# Nanobody substitutions against a Spirochaetaceae UPF0033 protein

The surface this nanobody covers combines a helical stretch of the target with the neighbouring beta strands. The target is a UPF0033 domain-containing protein from Spirochaetaceae, and the sequence here may be just one domain of it. All the structures and binding effects below are model predictions, so experiments could tell a different story.

Target sequence: MSKTDIQSNKTLELRDEVCPFTLAKSQQGLQELENGQILEVHLGNSESAANVPRSLDLEGHKVLSVDKLGRGHWKVLIEKAE

Starting nanobody (VHH): EVQLVESGGGLVEAGGSLRLSCVASGLTISEYTMAWFRQVPGQEREFVSHILSRGGSTYYADSVKGRFTISRDNAKNAMYLQMNELKPDDTAVYYCAADDEDDDYDIFDYLYNFWGQGTQVTVSS

This is the structural model for those sequences.
Amino acid sequence: MSKTDIQSNKTLELRDEVCPFTLAKSQQGLQELENGQILEVHLGNSESAANVPRSLDLEGHKVLSVDKLGRGHWKVLIEKAE
Amino acid sequence: EVQLVESGGGLVEAGGSLRLSCVASGLTISEYTMAWFRQVPGQEREFVSHILSRGGSTYYADSVKGRFTISRDNAKNAMYLQMNELKPDDTAVYYCAADDEDDDYDIFDYLYNFWGQGTQVTVSS
Repeated sequence: MSKTDIQSNKTLELRDEVCPFTLAKSQQGLQELENGQILEVHLGNSESAANVPRSLDLEGHKVLSVDKLGRGHWKVLIEKAE
Repeated sequence: EVQLVESGGGLVEAGGSLRLSCVASGLTISEYTMAWFRQVPGQEREFVSHILSRGGSTYYADSVKGRFTISRDNAKNAMYLQMNELKPDDTAVYYCAADDEDDDYDIFDYLYNFWGQGTQVTVSS
């Protein structure tokens, strides 16, 4: 299955947010999901794009992709685990 | 169309030196954070070094600090990696990469959106 064909269960628009707020909101979004469901997060700065996927991976979630869609725009897909 | 073309790889004995080059077309390297990554087959890509677009600040992975030097020549639109005191553990395919964001978080390969094809460096014991 290609990364571009994955449908998310929940989408967060966080391009105007900064760390640690982007991480906190992503964590909250994942808590609202069942295991195996997918969170899509849109981030607007490199600090968040680096830290959000890494922190969620360390917490046991599965980072499916991090894609830069343009200047100042990253899309992260995370599968809820546990 | 953006192209990044690496060259300068080869076989070298441990303790030796190599200089890698990355020539860019379709972008102006002074406007980008430029980086070197390396990859051993079956392993994830490893950050080696980057040079930021503004100010030219450089950063190095701990494994290469003091041995490798990143630089660029804006007139030739080229970036270089001088590799000294080479070790067998430095054996890898080395990739040139570019990112249009200018910050210190560009040590993660998934943040870079332009990539070269790579050049093989082999260090014999």

The helical side of the site includes target Ser46, Glu47, Ala49, Ala50, Asn51, Pro53 and Arg54, while the strands supply Val66, Lys68, Leu69, Gly70 and Trp74. Numbering runs sequentially along each chain, with no antibody scheme. Each trial makes one or more substitutions in the template, meaning the best design so far. The first template is the starting nanobody, which the model cannot place on the target with confidence.

## Trial 1: Tyr105 to His

Changing Tyr105 to His in the binder's CDR3 loop is predicted to weaken binding. Histidine offers a smaller, more polar ring than tyrosine, but neither design has a reliable pose, so there are no contacts to explain the difference. Tyr105 stays.

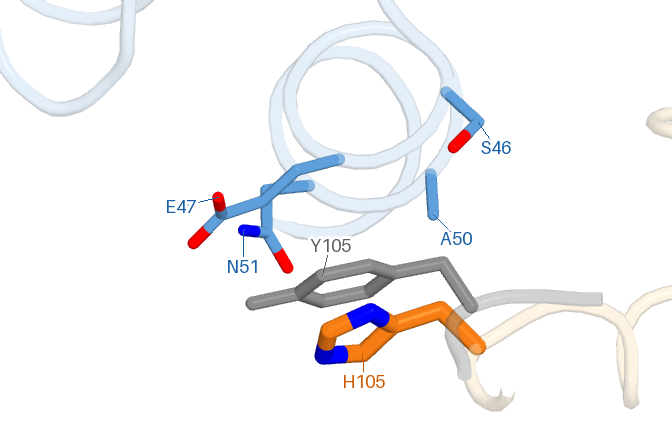
Tyr105 to His near target Ser46, Glu47, Ala50 and Asn51, with the old side chain gray, the new one orange and target residues blue. These views use one predicted model apiece and draw its polar contacts as dashes; the text counts only contacts that most of the models share.

## Trial 2: Leu52 to Arg, Asp100 to Gly, Glu101 to Ser

With Leu52 to Arg in CDR2, plus Asp100 to Gly and Glu101 to Ser in CDR3, the design comes out ahead in the prediction. All three are carried forward.

There is now a pose to inspect. Gly100 grazes target Lys68, Ser101 grazes target Ser46, and the binder's Arg52 makes no consistent contact. Removing two carboxylates from a very acidic loop may help it settle, but this trial cannot divide the credit.

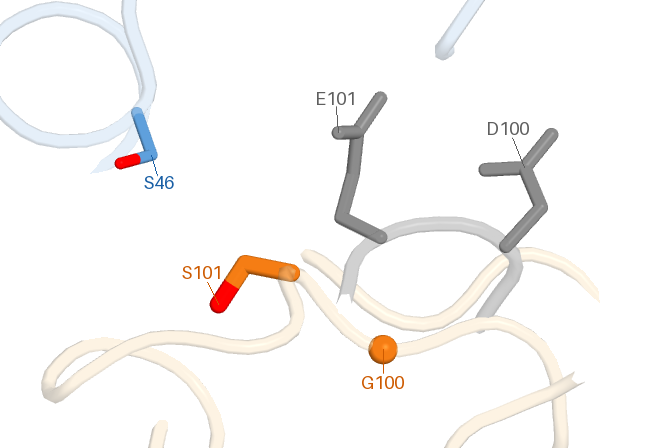
Glu101 to Ser and Asp100 to Gly near target Ser46, with the old binder laid onto the new pose.

## Trial 3: Gly100 to Asp

Returning Gly100 to Asp on its own makes predicted affinity much lower. The light touch on target Lys68 gives way to an uncertain pose, even though an acid beside a lysine sounds attractive. Glycine may supply room or backbone flexibility that the loop needs, and the template keeps it.

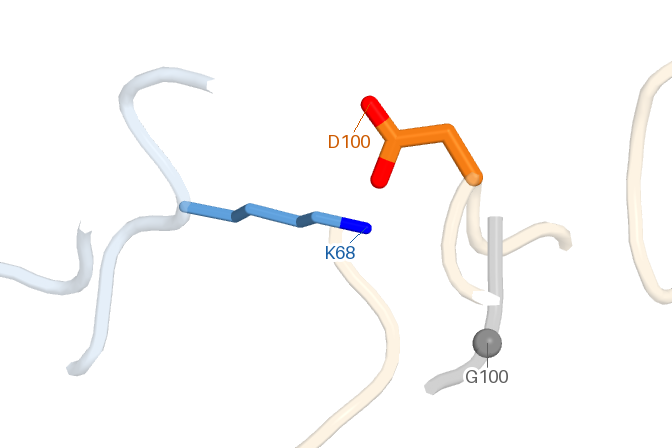
Gly100 to Asp near target Lys68, with the variant laid onto the template's pose.

## Trial 4: Gly100 to Asp, Asn113 to Ile

Pairing Gly100 to Asp with Asn113 to Ile scores far below the template. Both CDR3 positions just brush target Lys68 beforehand, and the variant cannot be placed reliably. Asp100 alone already causes a large predicted loss, so all we learn about isoleucine is that it fails to rescue it. Neither is kept.

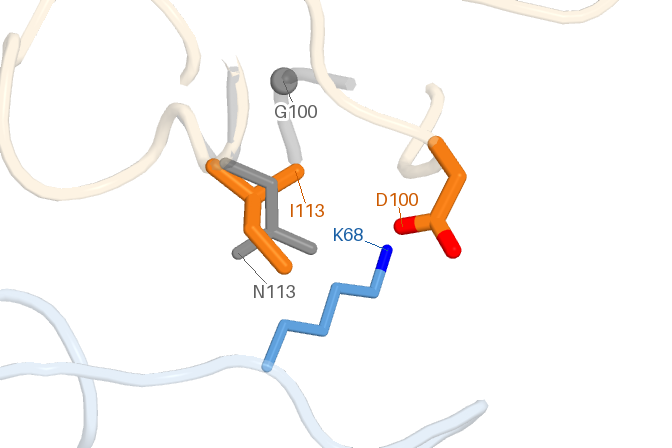
Gly100 to Asp and Asn113 to Ile near target Lys68, with the variant laid onto the template's pose.

## Trial 5: Phe108 to His

The modelled interface deteriorates when Phe108 in CDR3 becomes His. Phenylalanine rests against Ala50 on the target helix, whereas the histidine variant has no dependable pose. An alanine methyl group offers nothing to a polar ring's nitrogens, which suggests that this spot prefers a nonpolar partner. The template is unchanged.

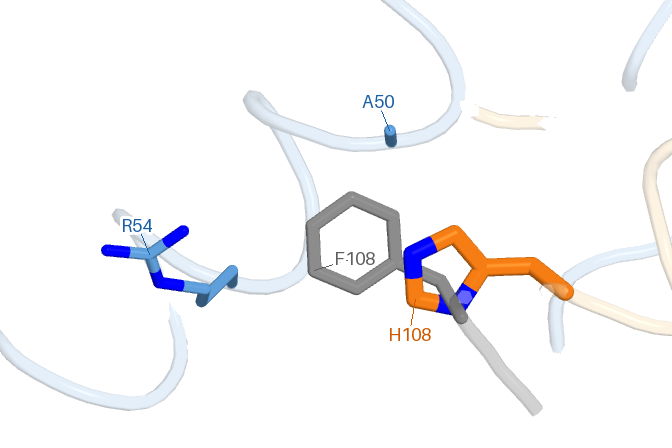
Phe108 to His beside target Ala50 and Arg54.

## Trial 6: Leu111 to Trp

Leu111 to Trp, also in CDR3, is predicted to weaken binding sharply. Leucine sits against target Ala49 and Ala50, and with tryptophan the model loses confidence in the placement. Both side chains are hydrophobic, so the likelier problem is fitting a large, rigid indole where leucine lies. Leu111 remains.

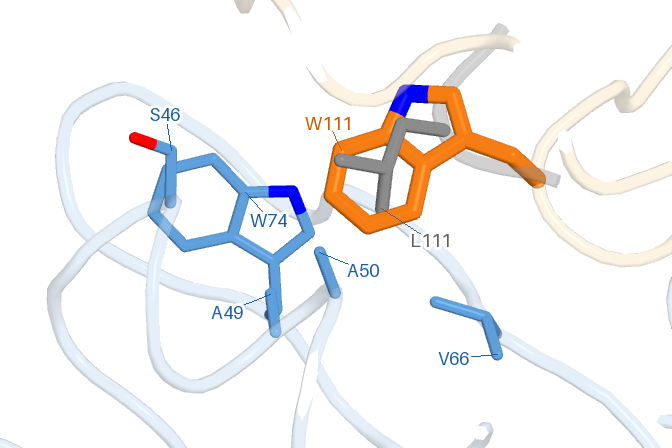
Leu111 to Trp among target Ser46, Ala49, Ala50, Val66 and Trp74.

## Trial 7: Tyr110 to Trp

Substituting Tyr110 to Trp leaves the design far behind in the prediction. This CDR3 tyrosine lies against target Ala50 and hydrogen bonds to its backbone, while the variant has no trustworthy pose. Tryptophan can also donate a hydrogen bond, but from a different point on a larger ring system, which this version of the loop may not accommodate. The substitution is set aside.

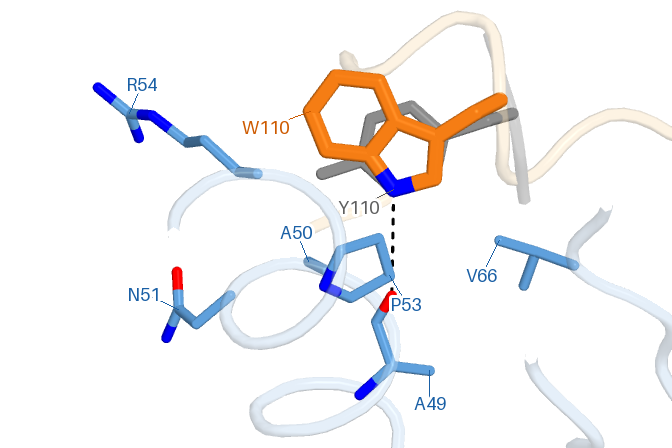
Tyr110 to Trp with target Ala49, Ala50, Asn51, Pro53, Arg54 and Val66.

## Trial 8: Gly100 to Asp, Ser101 to Glu, Leu111 to Trp

Combining Gly100 to Asp, Ser101 to Glu and Leu111 to Trp gives much lower predicted affinity. The template's faint contacts with target Lys68 and Ser46, and its leucine packing against Ala49 and Ala50, are replaced by an unresolved pose. Asp100 and Trp111 each cause a large drop alone, so the effect of Glu101 cannot be read here. None is retained.

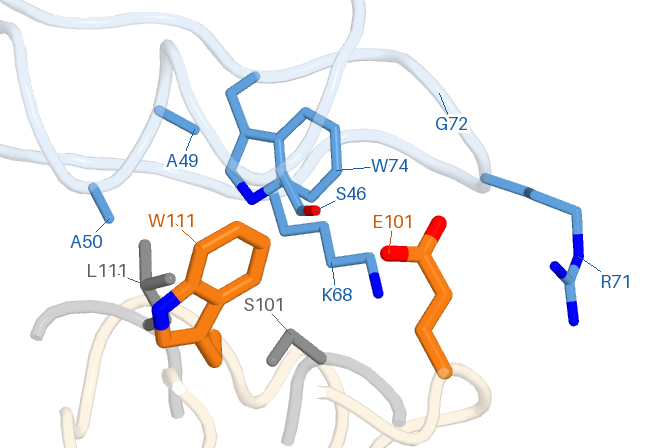
Leu111 to Trp and Ser101 to Glu with target Ser46, Ala49, Ala50, Lys68, Arg71, Gly72 and Trp74.

## Trial 9: Ser101 to Glu, Asn113 to Ile

Ser101 to Glu together with Asn113 to Ile scores below the template. The original residues only skim target Ser46 and Lys68, respectively, yet the variant lacks a reliable pose. Either the added charge or the loss of a polar amide could be responsible, and such light contacts do not settle it. Both substitutions are dropped.

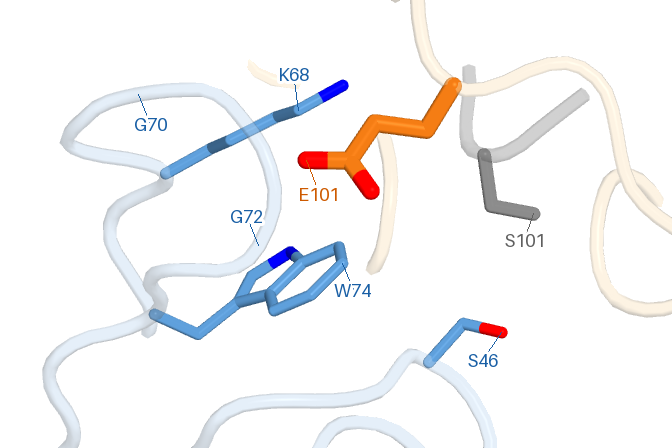
Ser101 to Glu near target Ser46, Lys68, Gly70, Gly72 and Trp74, with the variant laid onto the template's pose.

## Trial 10: Thr28 to Pro, Tyr105 to Asp

With Thr28 to Pro in CDR1 and Tyr105 to Asp, the modelled interface deteriorates severely. Thr28 has no regular target contact, but Tyr105 covers target Ser46, Glu47 and Ala50. The variant's placement is uncertain.

Aspartate removes the ring and would put a negative charge near target Glu47, making it the natural suspect, although proline could also disturb CDR1. The template stands.

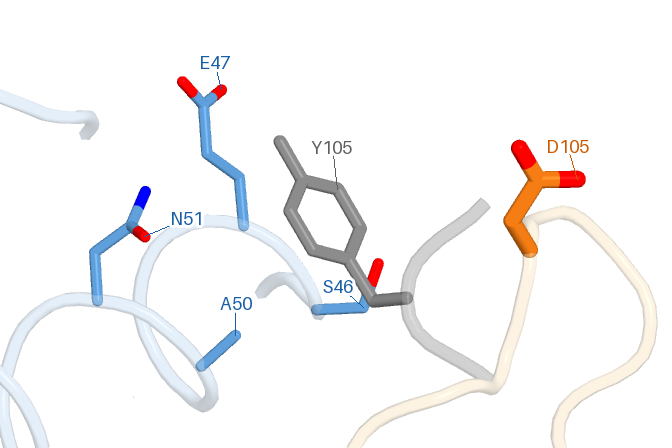
Tyr105 to Asp near target Ser46, Glu47, Ala50 and Asn51, with the variant laid onto the template's pose.

## Trial 11: Phe108 to Ile

Phe108 to Ile is predicted to strengthen binding, and it joins the template. Both residues pack against target Ala50, so the contact partner alone does not explain the gain. Taken with the histidine result, it suggests that this position needs no aromatic ring and that a compact, branched hydrocarbon fits the helix better.

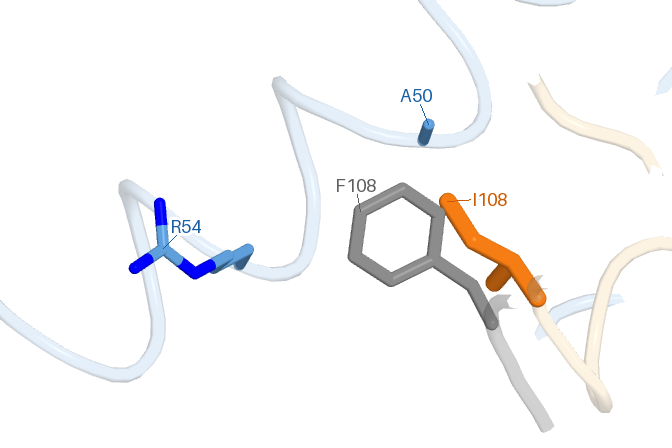
Phe108 to Ile beside target Ala50 and Arg54.

## Trial 12: Gly100 to Arg, Tyr105 to Glu

The combination of Gly100 to Arg and Tyr105 to Glu falls far behind in the prediction and is discarded. No convincing pose remains. Arginine would add bulk and positive charge where glycine grazes target Lys68. Glutamate would replace the ring over target Ser46, Glu47 and Ala50 with an acid. Each could bring like charges together, and their effects cannot be separated.

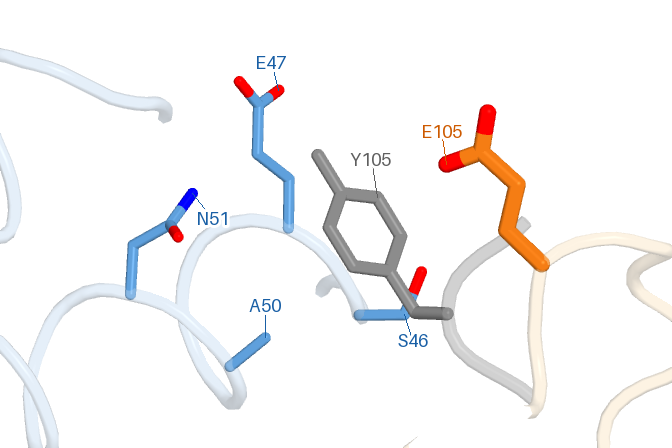
Tyr105 to Glu near target Ser46, Glu47, Ala50 and Asn51, with the variant laid onto the template's pose.

## Trial 13: Tyr110 to Trp, Asn113 to Arg

Making Tyr110 to Trp and Asn113 to Arg together gives much higher predicted affinity, and this design becomes the template.

Tyr110 by now packs against both target Ala50 and Val66. Tryptophan keeps those contacts, while the hydrogen bond moves from the backbone of Ala50 to that of Ala49. Asn113 rests only on target Lys68, whereas the longer arginine lies along Lys68, Leu69 and Gly70 and hydrogen bonds to the Leu69 backbone. Packing and backbone bonding may be why it is tolerated beside another positive residue.

The same tryptophan does poorly in trial 7, so context evidently matters. Ile108, Arg113 or both may allow it to fit, or arginine may carry the gain. Neither new substitution can be credited alone.

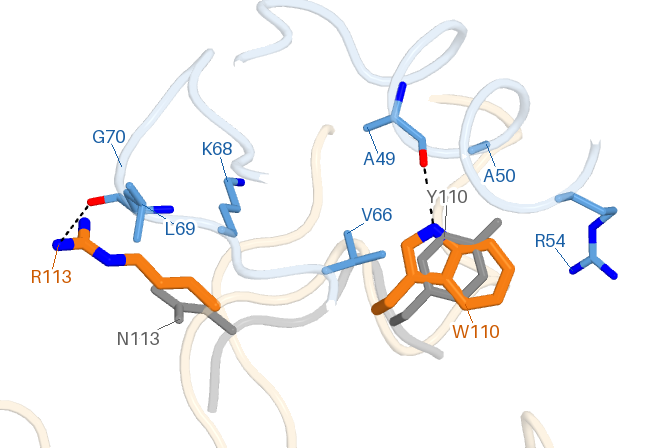
Tyr110 to Trp and Asn113 to Arg with target Ala49, Ala50, Arg54, Val66, Lys68, Leu69 and Gly70.

## Trial 14: Ser101 to Glu, Arg113 to Ile

Ser101 to Glu with Arg113 to Ile scores far below the template, and neither is kept. Where serine only brushes target Ser46, Lys68 and Trp74, glutamate packs against Ser46 and Trp74 and forms a salt bridge with Lys68.

Ile113, however, reaches only Lys68, giving up target Leu69, its backbone hydrogen bond and Gly70. The binder's Leu111 also loses its packing on target Ala50. The new salt bridge apparently cannot make up for these losses.

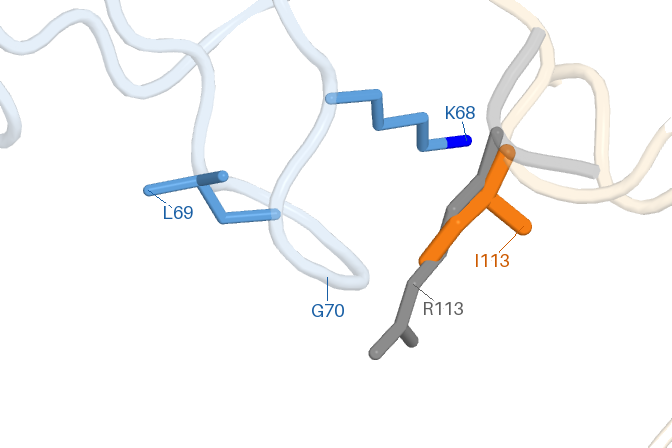
Arg113 to Ile beside target Lys68, Leu69 and Gly70.

## Trial 15: Gly100 to Asp, Leu111 to Trp, Arg113 to Ile

Predicted binding weakens greatly with Gly100 to Asp, Leu111 to Trp and Arg113 to Ile. Position 100 now grazes target Arg71 instead of Lys68. Trp111 trades leucine's packing on target Ala49, Ala50 and Trp74 for a backbone hydrogen bond to Lys68, and Ile113 retains only target Gly70.

The neighbours rearrange too. Ser101 gains a hydrogen bond to target Lys68, while the binder's Asp99 loses its backbone bond to that residue. Trp110 loses its hydrogen bond to target Ala49, but gains packing there and a backbone bond to Trp74. The new contacts seem a poor exchange for the old fit, and the template stays.

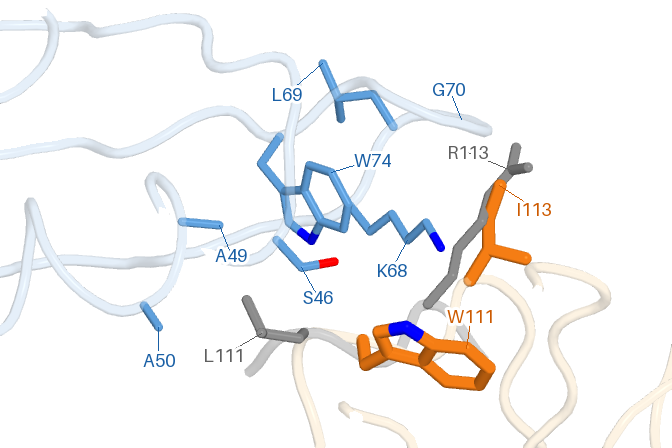
Leu111 to Trp and Arg113 to Ile with target Ser46, Ala49, Ala50, Lys68, Leu69, Gly70 and Trp74.

## Trial 16: Tyr32 to His, Asp103 to Tyr, Ile108 to Leu

Tyr32 to His in CDR1, with Asp103 to Tyr and Ile108 to Leu in CDR3, comes out far behind in the prediction. In the template, Tyr32 has no lasting target contact, Asp103 hydrogen bonds to target Ser46, and Ile108 sits against Ala50. The variant cannot be docked with confidence. Replacing a small hydrogen bond acceptor with a bulky ring is a plausible cause, but the other two changes may contribute. All three are dropped.

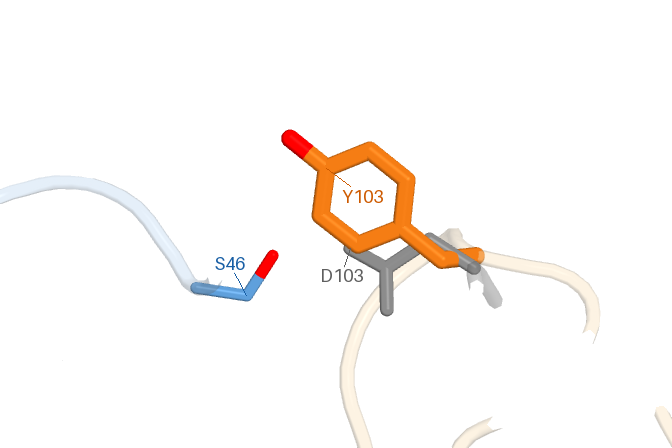
Asp103 to Tyr near target Ser46, with the variant laid onto the template's pose.

## Trial 17: Asp99 to Val, Gly100 to Pro, Trp110 to Phe

The modelled interface deteriorates markedly after Asp99 to Val, Gly100 to Pro and Trp110 to Phe, so none carries forward. The pose becomes unreliable, and there are several possible reasons.

Asp99 in CDR3 holds target Lys68 through a backbone hydrogen bond and a salt bridge, and valine cannot form the latter. Proline restricts the backbone where glycine grazes the same lysine. Phenylalanine might still cover target Ala50 and Val66, but it lacks the indole NH that can bond to the Ala49 backbone.

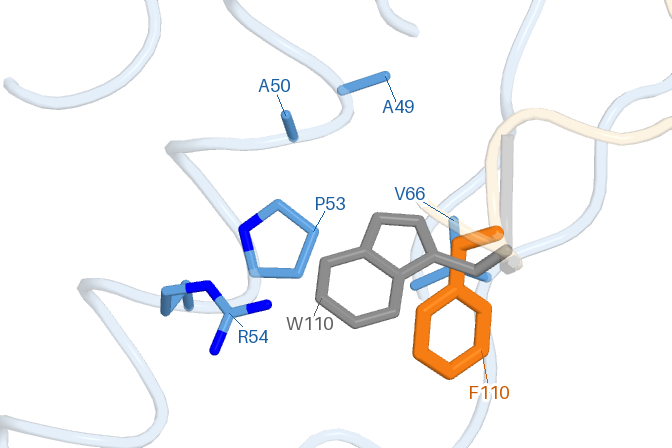
Trp110 to Phe near target Ala49, Ala50, Pro53, Arg54 and Val66, with the variant laid onto the template's pose.

## Trial 18: Tyr32 to Asp, Tyr105 to Val, Arg113 to Tyr

Predicted affinity is much lower with Tyr32 to Asp, Tyr105 to Val and Arg113 to Tyr, and the template is kept. Binder position 32 has no stable contact either way. Val105 loses tyrosine's hold on target Ser46, Glu47 and Ala50. Tyr113 still lies along target Lys68, Leu69 and Gly70, but without the backbone hydrogen bond.

The pose also shifts. Ser101 gains a backbone hydrogen bond to target Arg71, and the binder's Asp102 pairs with Lys68 and bonds to the Gly72 backbone. Meanwhile Asp99 loses its salt bridge, Asp103 its bond to Ser46 and Trp110 its packing on Ala50. The loop appears to give up much of its grip on the helix.

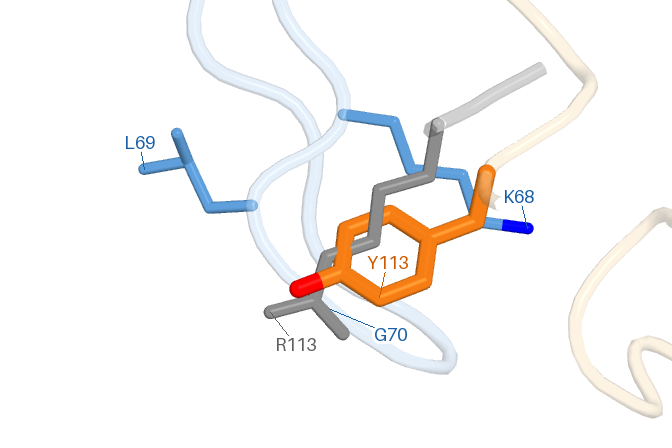
Arg113 to Tyr beside target Lys68, Leu69 and Gly70.

## Trial 19: Gly100 to Asp

Gly100 to Asp, made alone on the current template, scores far below it. Where glycine only grazes target Lys68, aspartate forms salt bridges with Lys68 and Arg71 and packs against Arg71. Next door, however, Asp99 loses its backbone hydrogen bond to Lys68.

As in trial 3, the likely lesson is that glycine permits a loop shape worth more than the added charge pairs. Gly100 stays.

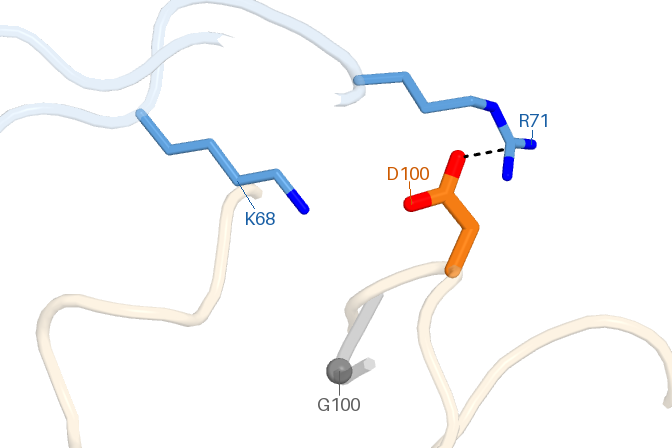
Gly100 to Asp near target Lys68 and Arg71, with the old binder laid onto the new pose.

## What this target wants from a binder

The best design comes from trial 13 and scores far above the start, with a moderately confident predicted interface. It carries Leu52 to Arg, Asp100 to Gly, Glu101 to Ser, Phe108 to Ile, Tyr110 to Trp and Asn113 to Arg.

Final nanobody: EVQLVESGGGLVEAGGSLRLSCVASGLTISEYTMAWFRQVPGQEREFVSHIRSRGGSTYYADSVKGRFTISRDNAKNAMYLQMNELKPDDTAVYYCAADGSDDDYDIIDWLYRFWGQGTQVTVSS

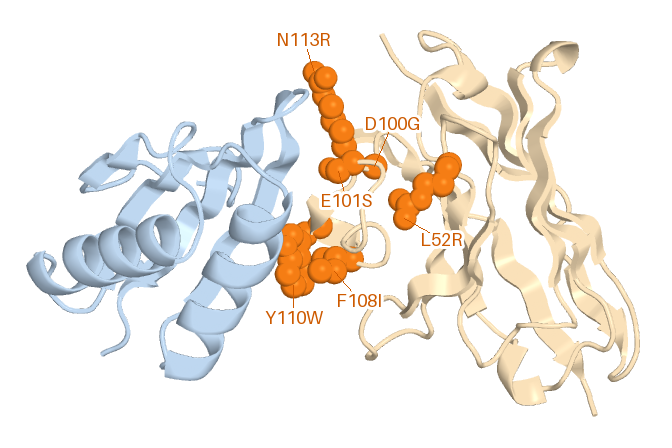
The final complex, with the target pale blue, the binder pale orange and side chains that differ from the start shown as orange spheres.

The predictions favor a CDR3 that spans helix and strands. On the helix, target Ala50 is the hub for the binder's Tyr105, Ile108, Trp110 and Leu111. That points to a tyrosine ring at 105, also covering target Ser46 and Glu47, a compact hydrophobe at 108, and a leucine-sized one at 111 against Ala49 and Trp74. Trp110 reaches target Val66 and bonds to the Ala49 backbone, but is favored only in the company of Ile108 and Arg113.

Around that core, the favored design uses Asp103 to hydrogen bond to target Ser46, Asp99 to hold Lys68, and the long Arg113 to follow the strand and bond to the Leu69 backbone. Evidence for these three comes from contacts and combined substitutions, so it is less direct than the case for glycine at 100.

The predictions argue against aspartate at 100, histidine at 105 or 108, and tryptophan at 111. Designs with an acid or valine at 105, glutamate at 101 or isoleucine at 113 also fall behind, though always with other changes present. Above all, they favor preserving the existing packing and backbone hydrogen bonds over adding salt bridges at their expense.